The target is a TonB C-terminal domain-containing protein from Stenotrophomonas.

Target sequence: MQRIDCLQAATPSEEAEEAVQKAAYVEAIRAQVLAQWVKPYTVHRGQLCPVMIHQAPGGHVIQFKVEAPCEFEAEGMNSLERAVLASSPLPYYGFEQVFSPRIRLRFLAE

Starting nanobody, numbered sequentially along the chain: QVQLVESGGGLVQAGGSLRLSCAASGSKSNILYQGWYRQAPGKQRELVAAIIPGGAIFYADSVKGRFTLSRDNAKNTVYLQMNSLKPEDTAVYYCNVNSRKSYWGQGTQVTVSS

In silico complex, binder last:
Amino acid sequence: MQRIDCLQAATPSEEAEEAVQKAAYVEAIRAQVLAQWVKPYTVHRGQLCPVMIHQAPGGHVIQFKVEAPCEFEAEGMNSLERAVLASSPLPYYGFEQVFSPRIRLRFLAE
Amino acid sequence: QVQLVESGGGLVQAGGSLRLSCAASGSKSNILYQGWYRQAPGKQRELVAAIIPGGAIFYADSVKGRFTLSRDNAKNTVYLQMNSLKPEDTAVYYCNVNSRKSYWGQGTQVTVSS
Repeated sequence: MQRIDCLQAATPSEEAEEAVQKAAYVEAIRAQVLAQWVKPYTVHRGQLCPVMIHQAPGGHVIQFKVEAPCEFEAEGMNSLERAVLASSPLPYYGFEQVFSPRIRLRFLAE
Repeated sequence: QVQLVESGGGLVQAGGSLRLSCAASGSKSNILYQGWYRQAPGKQRELVAAIIPGGAIFYADSVKGRFTLSRDNAKNTVYLQMNSLKPEDTAVYYCNVNSRKSYWGQGTQVTVSS
């Protein structure tokens, strides 16, 4: 029996590398947004707000949506949107292999 | 440019422990992750453990529960604590810093005898 598959299947190490690269990508985006975020007093420690960011190649933010359930009040949601928009373009170069046009993040207030 | 210096390899009996160190120096921009790979004779180099900015740590399934990766930011050094070593862990271990470009140490030999 002949085996001809060395060029087509990801190894466990290649899968692990992709997972690490994807995690690094998401963290870079979160860090950039957090650097722009001016947290209002209505956002309290422990509150969680999930979001979806829609972006074009190059990291250009197209749309921001708060996903339910979000524990922030409207002022908190608006402040997060401003931070996401101010962070555009998001990290892109060096992340081309793991780029996703839709990024889901969870923001946990500290 | 990033320069990496590994240390801590050697010969150990099965069940023993070793601690690898990797000191990094030079320019440090846009680091995606850093950690350790290994390559046994006749095998492809494989990821062992990695840490990303923000602190999340990833391990190969074959080492989970036995190896612990840690980072000392003040010293720009990552450590790999290797416990419960098996002959299958015998390899050259390479420190790696991945950014827009991959930087590698020279490798340190780990040999686990039965």

Every structure and binding effect described here is a computational prediction, not a measurement.

The first step puts glutamate in place of Gly54 and proline in place of Phe58, both in the nanobody's CDR2, and is predicted to destabilize the complex severely. Phe58 rests against Val20 and Ala23 on a target helix, while Gly54 grazes the target's Glu27. The variant has no reliable pose, but losing the ring and bringing two acids together are both plausible causes. The starting design stays the current lead.

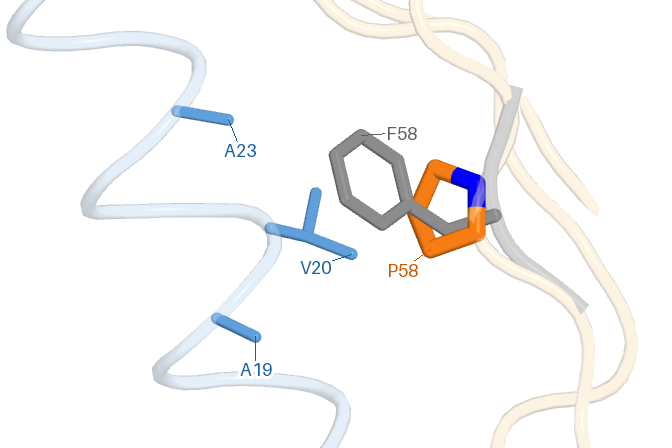
Proline in place of Phe58, overlaid on the earlier pose near Ala19, Val20 and Ala23, with the old side chain gray, the new one orange and target residues blue. These views use one predicted model apiece and draw its polar contacts as dashes; a bond that most other predictions lack is treated as absent in the text.

Arginine in place of Ala50, with leucine in place of Phe58, is predicted to diminish binding sharply. Both original CDR2 residues touch the target's Val20. A long, charged arginine probably fits poorly where a methyl group sits, and leucine offers less surface than phenylalanine.

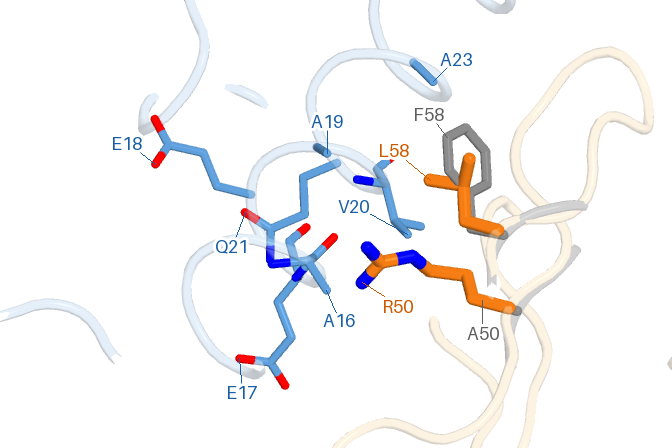
Arginine at 50 and leucine at 58, overlaid on the earlier pose near target Glu17, Val20 and Ala23.

Next come glutamate in place of Pro53 and isoleucine in place of Phe58, a pair predicted to be strongly deleterious. Pro53 makes no consistent target contact, though its rigidity may shape CDR2. Isoleucine keeps position 58 hydrophobic but lacks a flat face to lay over the target's Val20 and Ala23.

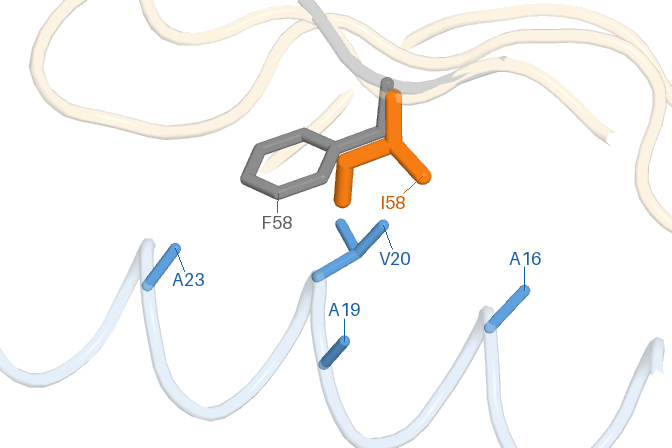
Isoleucine in place of Phe58, overlaid on the earlier pose near target Ala19, Val20 and Ala23.

Methionine in place of Ile52 and tyrosine in place of Pro53 are predicted to destabilize the complex greatly. Ile52 sits against the target's Ala23 and Ala24, and no dependable arrangement emerges for the variant. Exchanging two compact, constrained residues for longer, more mobile ones may unsettle the loop.

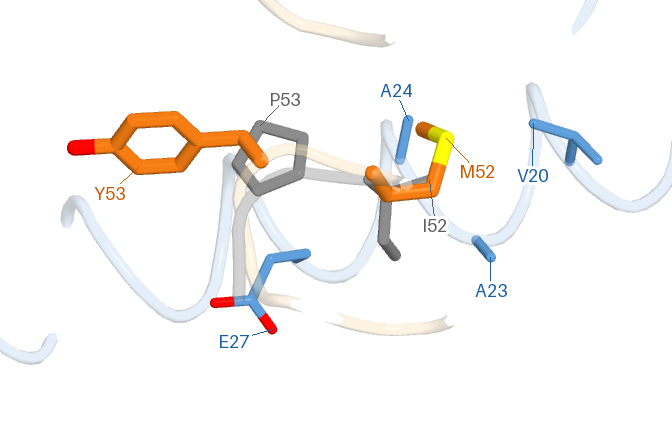
Methionine at 52 and tyrosine at 53, overlaid on the earlier pose near target Ala23, Ala24 and Glu27.

Phenylalanine in place of Leu32, together with threonine in place of Ile52, is predicted to boost binding. In CDR1, Leu32 touches only Phe95 on a target loop, whereas the larger ring also covers Gly94. Thr52 gives up the target's Ala23, keeps Ala24, and both touches and hydrogen-bonds to Glu27. Threonine is branched like isoleucine, but its hydroxyl suits a neighboring carboxylate.

Elsewhere, the nanobody's Gly54 gains a backbone hydrogen bond to Glu27 and its Glu46 meets the target's Ser13, although its Asp61 comes near the like-charged target Glu15. The two replacements share the credit, and both carry forward into the current lead.

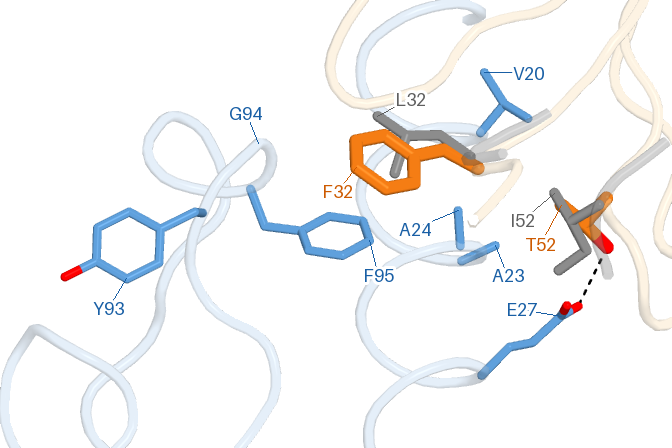
Threonine in place of Ile52 and phenylalanine in place of Leu32, with target Ala24, Glu27, Gly94 and Phe95.

With leucine back in place of Phe32 and glutamate in place of Ala56, the step is predicted to diminish binding. Leucine keeps the target's Phe95 but loses Gly94, and Glu56 puts a negative charge near the target's Glu27, which alanine only brushes. The nanobody's Thr52 and Arg100 also lose their contacts with target Ala24 and Tyr93, respectively. Reduced packing and repulsion may both contribute.

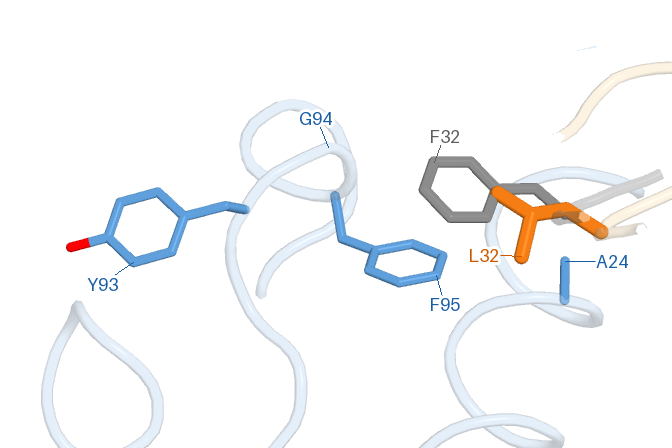
Leucine in place of Phe32, with target Tyr93, Gly94 and Phe95.

Serine in place of Phe32 and lysine in place of Pro53 are predicted to be highly deleterious. Serine is probably too small and polar to cover the target's Gly94 and Phe95. Pro53 lies just within reach of the target's Glu27, so lysine might seem a natural partner, but the model finds no trustworthy pose to show such a pairing.

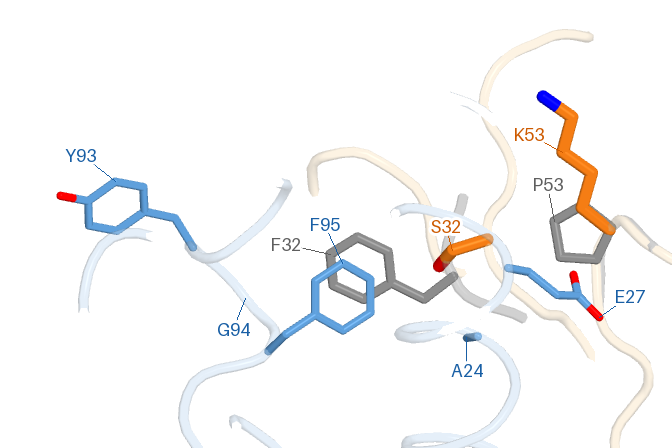
Serine at 32 and lysine at 53, overlaid on the earlier pose near target Glu27, Gly94 and Phe95.

The next step, phenylalanine in place of Tyr33 and serine in place of Phe58, is predicted to destabilize the complex badly. In the current lead, Phe58 spans the target's Ala19, Val20 and Ala23, a nonpolar patch that serine could hardly cover. Tyr33, in CDR1, also leans on Val20. Losing its hydroxyl is the milder change chemically, but that effect cannot be separated here.

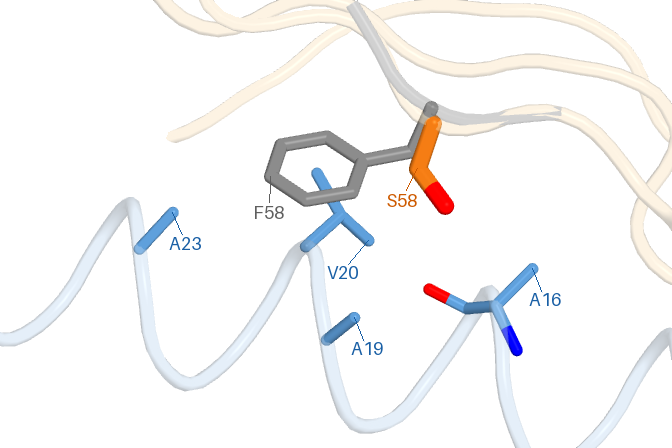
Serine in place of Phe58, overlaid on the earlier pose near target Ala19, Val20 and Ala23.

Lysine in place of Tyr33, with aspartate in place of Gly55, is predicted to diminish binding steeply. The variant's placement is uncertain, but lysine removes an aromatic partner from the target's Val20. Aspartate adds an acid where glycine skims the target's Glu27, and it may also restrict the CDR2 turn.

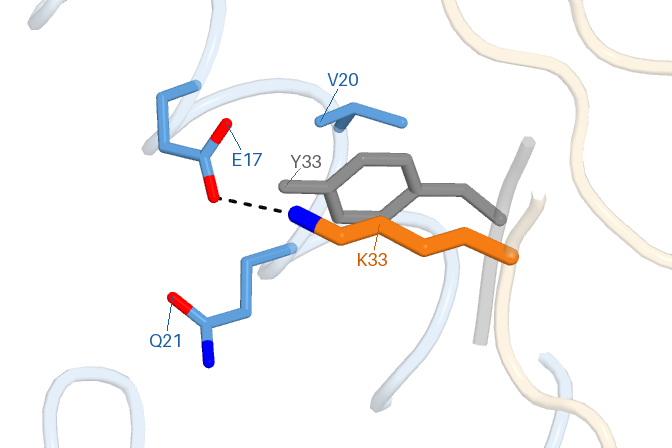
Lysine in place of Tyr33, with target Glu17, Val20 and Gln21.

Threonine in place of Gly54 and isoleucine in place of Ala56 are predicted to be roughly neutral. Thr54 keeps the backbone hydrogen bond to the target's Glu27 and adds side-chain hydrogen bonding and packing there, while Ile56 remains as peripheral as alanine. The nanobody's Thr52 loses the target's Ala24, which may offset the gain. The current lead is unchanged.

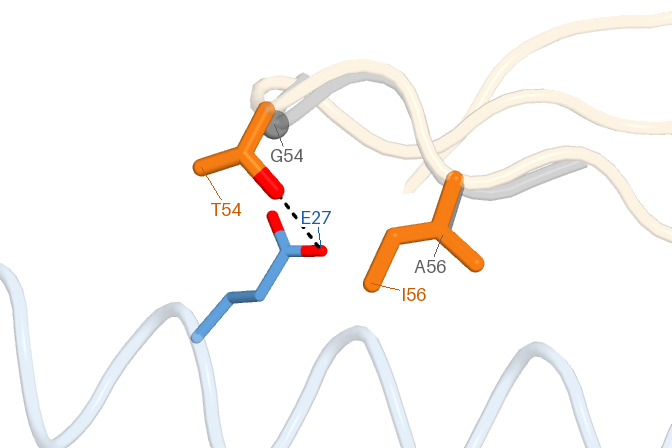
Threonine in place of Gly54 and isoleucine in place of Ala56, with target Glu27.

Combining glutamate in place of Pro53 with leucine in place of Phe58 is predicted to be very deleterious. Glutamate would add negative charge near the target's Glu27, and leucine would probably cover less of Ala19, Val20 and Ala23. Each replacement has already appeared with another partner and a similar result, yet neither has been tested alone.

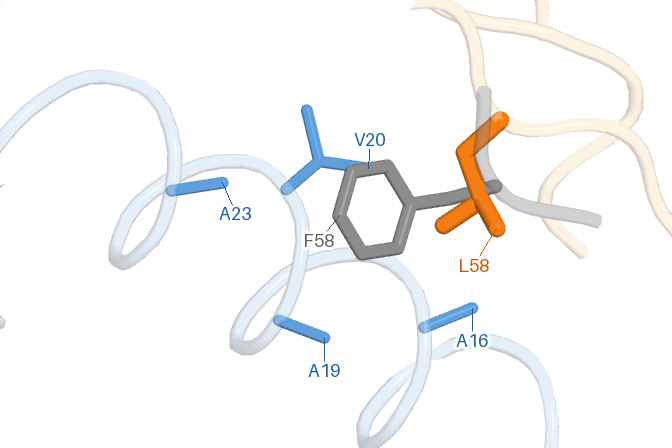
Leucine in place of Phe58, with target Ala19, Val20 and Ala23.

Histidine in place of Thr52 and tryptophan in place of Pro53 are predicted to destabilize the complex severely. The small Thr52 fits against the target's Ala24 and hydrogen-bonds to Glu27. Two adjacent rings may be too bulky this close to the helix, although no clear binding mode emerges to confirm it.

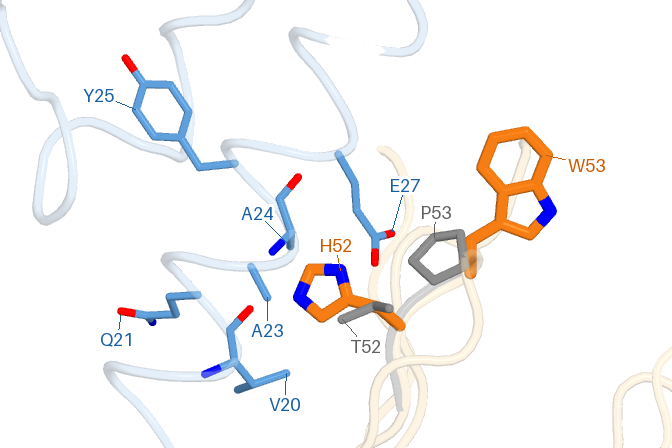
Histidine at 52 and tryptophan at 53, overlaid on the earlier pose near target Ala23, Ala24 and Glu27.

A step with glutamate in place of Tyr33 and histidine in place of Tyr59 is predicted to diminish binding greatly. Tyr59, in CDR2, has only a glancing contact with the target's Ala16, so suspicion falls more on position 33. A carboxylate is a poor substitute for a ring against the target's Val20, especially with its Glu17 nearby.

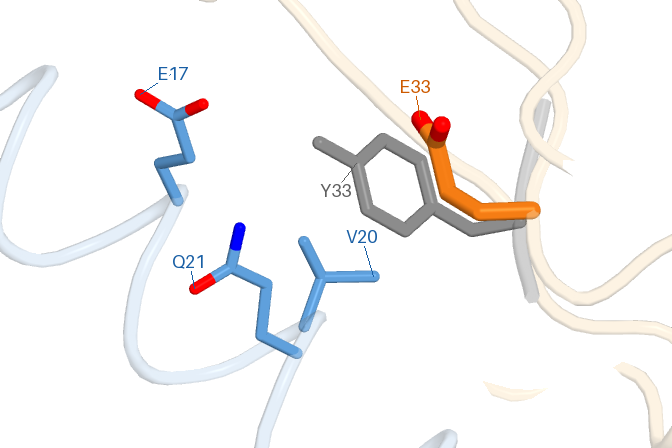
Glutamate in place of Tyr33, overlaid on the earlier pose near target Glu17, Val20 and Gln21.

Valine in place of Phe32, along with methionine in place of Tyr59, is predicted to leave binding about the same. Val32 retains the target's Gly94 and Phe95 and adds Gln21, while Met59 has no lasting target contact. The nanobody's Tyr33 also picks up Gln21, and its Phe58 trades target Ala19 for Ala16, but its Glu46 and Ala50 lose target Ser13 and Val20, respectively.

Position 32 therefore seems able to use a smaller hydrophobic side chain, and Tyr59 looks dispensable. Neither replacement is kept.

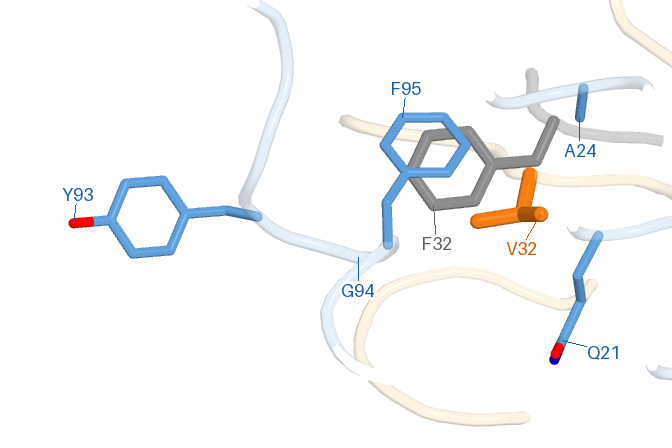
Valine in place of Phe32, with target Gln21, Gly94 and Phe95.

Glycine in place of Thr52 and tryptophan in place of Arg100 are predicted to be strongly deleterious. Glycine removes the side chain that engages the target's Ala24 and Glu27, and may loosen CDR2. Arg100, in CDR3, lies against the target's Tyr93. With the variant's pose unresolved, it is unclear whether tryptophan could do likewise.

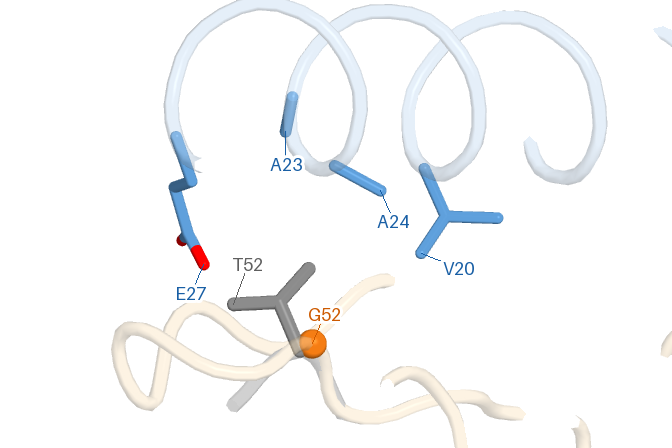
Glycine in place of Thr52, overlaid on the earlier pose near target Ala24 and Glu27.

Alanine in place of Gly54, with isoleucine in place of Arg100, is predicted to stabilize the complex. Ala54 preserves the backbone hydrogen bond to the target's Glu27 and adds packing against it. Ile100 only grazes the target's Tyr93, making less contact than arginine.

Added packing alone is an incomplete explanation, since Thr54 also supplies it in a step predicted to be neutral. Alanine may steady the turn with little bulk, or isoleucine may help in a way the contacts do not show. Both replacements join the current lead.

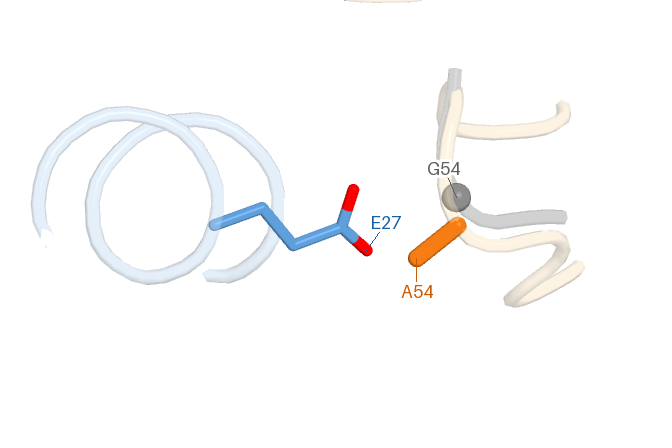
Alanine in place of Gly54, with target Glu27.

Glycine in place of Phe32 and alanine in place of Thr52 are predicted to destabilize the complex heavily. The pair removes both the ring over the target's Gly94 and Phe95 and the hydroxyl that bonds to Glu27, probably weakening separate anchors at once.

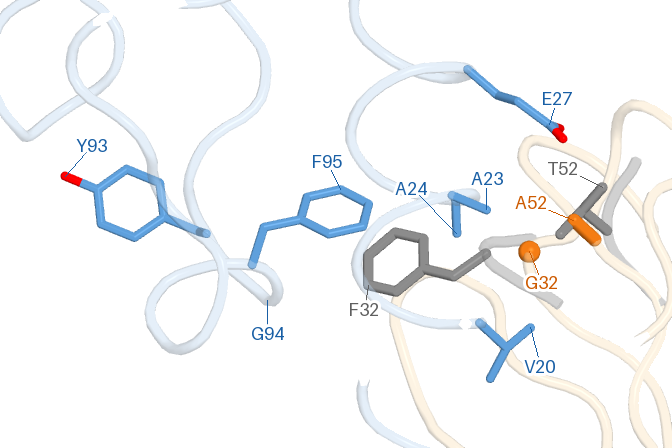
Alanine at 52 and glycine at 32, overlaid on the earlier pose near target Glu27, Gly94 and Phe95.

Proline in place of Thr52, with leucine in place of Phe58, is predicted to diminish binding drastically. Proline cannot donate a hydrogen bond to the target's Glu27 and may distort the backbone, while leucine again takes the ring away from Ala19, Val20 and Ala23.

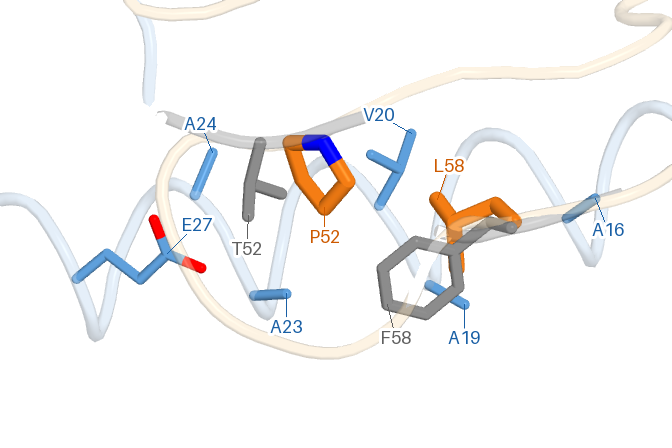
Leucine at 58 and proline at 52, overlaid on the earlier pose near target Val20, Ala23 and Glu27.

The best design overall carries Phe32, Thr52, Ala54 and Ile100. It is predicted to bind far better than the starting nanobody, with moderate confidence in the modelled interface.

Final sequence: QVQLVESGGGLVQAGGSLRLSCAASGSKSNIFYQGWYRQAPGKQRELVAAITPAGAIFYADSVKGRFTLSRDNAKNTVYLQMNSLKPEDTAVYYCNVNSIKSYWGQGTQVTVSS

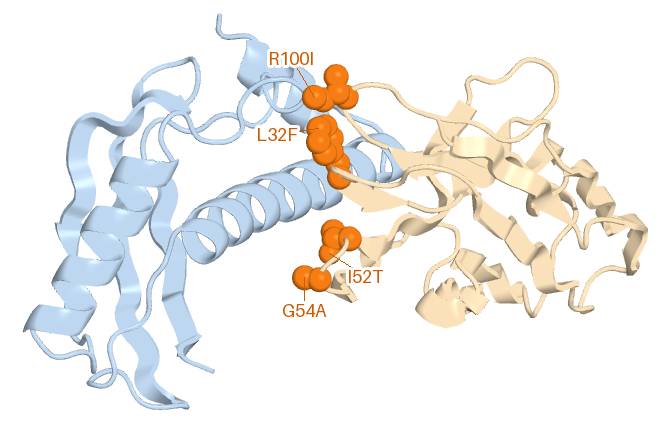
The whole final complex, with the target pale blue, the nanobody pale orange and the side chains that differ from the start as orange spheres.

For this target, the predictions favor nonpolar cover over the helix face at Ala19, Val20 and Ala23, supplied by the nanobody's Phe58, Tyr33 and small Ala50. They favor a hydrophobic side chain at nanobody position 32, such as phenylalanine or valine, against the target's Gly94 and Phe95. The target's Glu27 is best met by small, uncharged hydrogen-bond donors, here the Thr52 hydroxyl and the Ala54 backbone.

The nanobody framework holds the rest of the helix in the model. Tyr37 hydrogen-bonds to the target's Glu17, and Leu47 bonds through its backbone to Ser13 while touching Ala16 and Glu17. The nanobody's Glu46 and Ala60 also meet Ser13, and its Asp61 meets the target's Pro12. None of these framework positions is varied, so their preferences are untested.

Because every step pairs two replacements, the cautions are inferences. The predictions favor keeping the nanobody's Phe58, Tyr33 and Pro53, and a compact, branched residue at 52. They argue against glycine or serine at 32, charged side chains facing the target's Val20, and acids near its Glu27.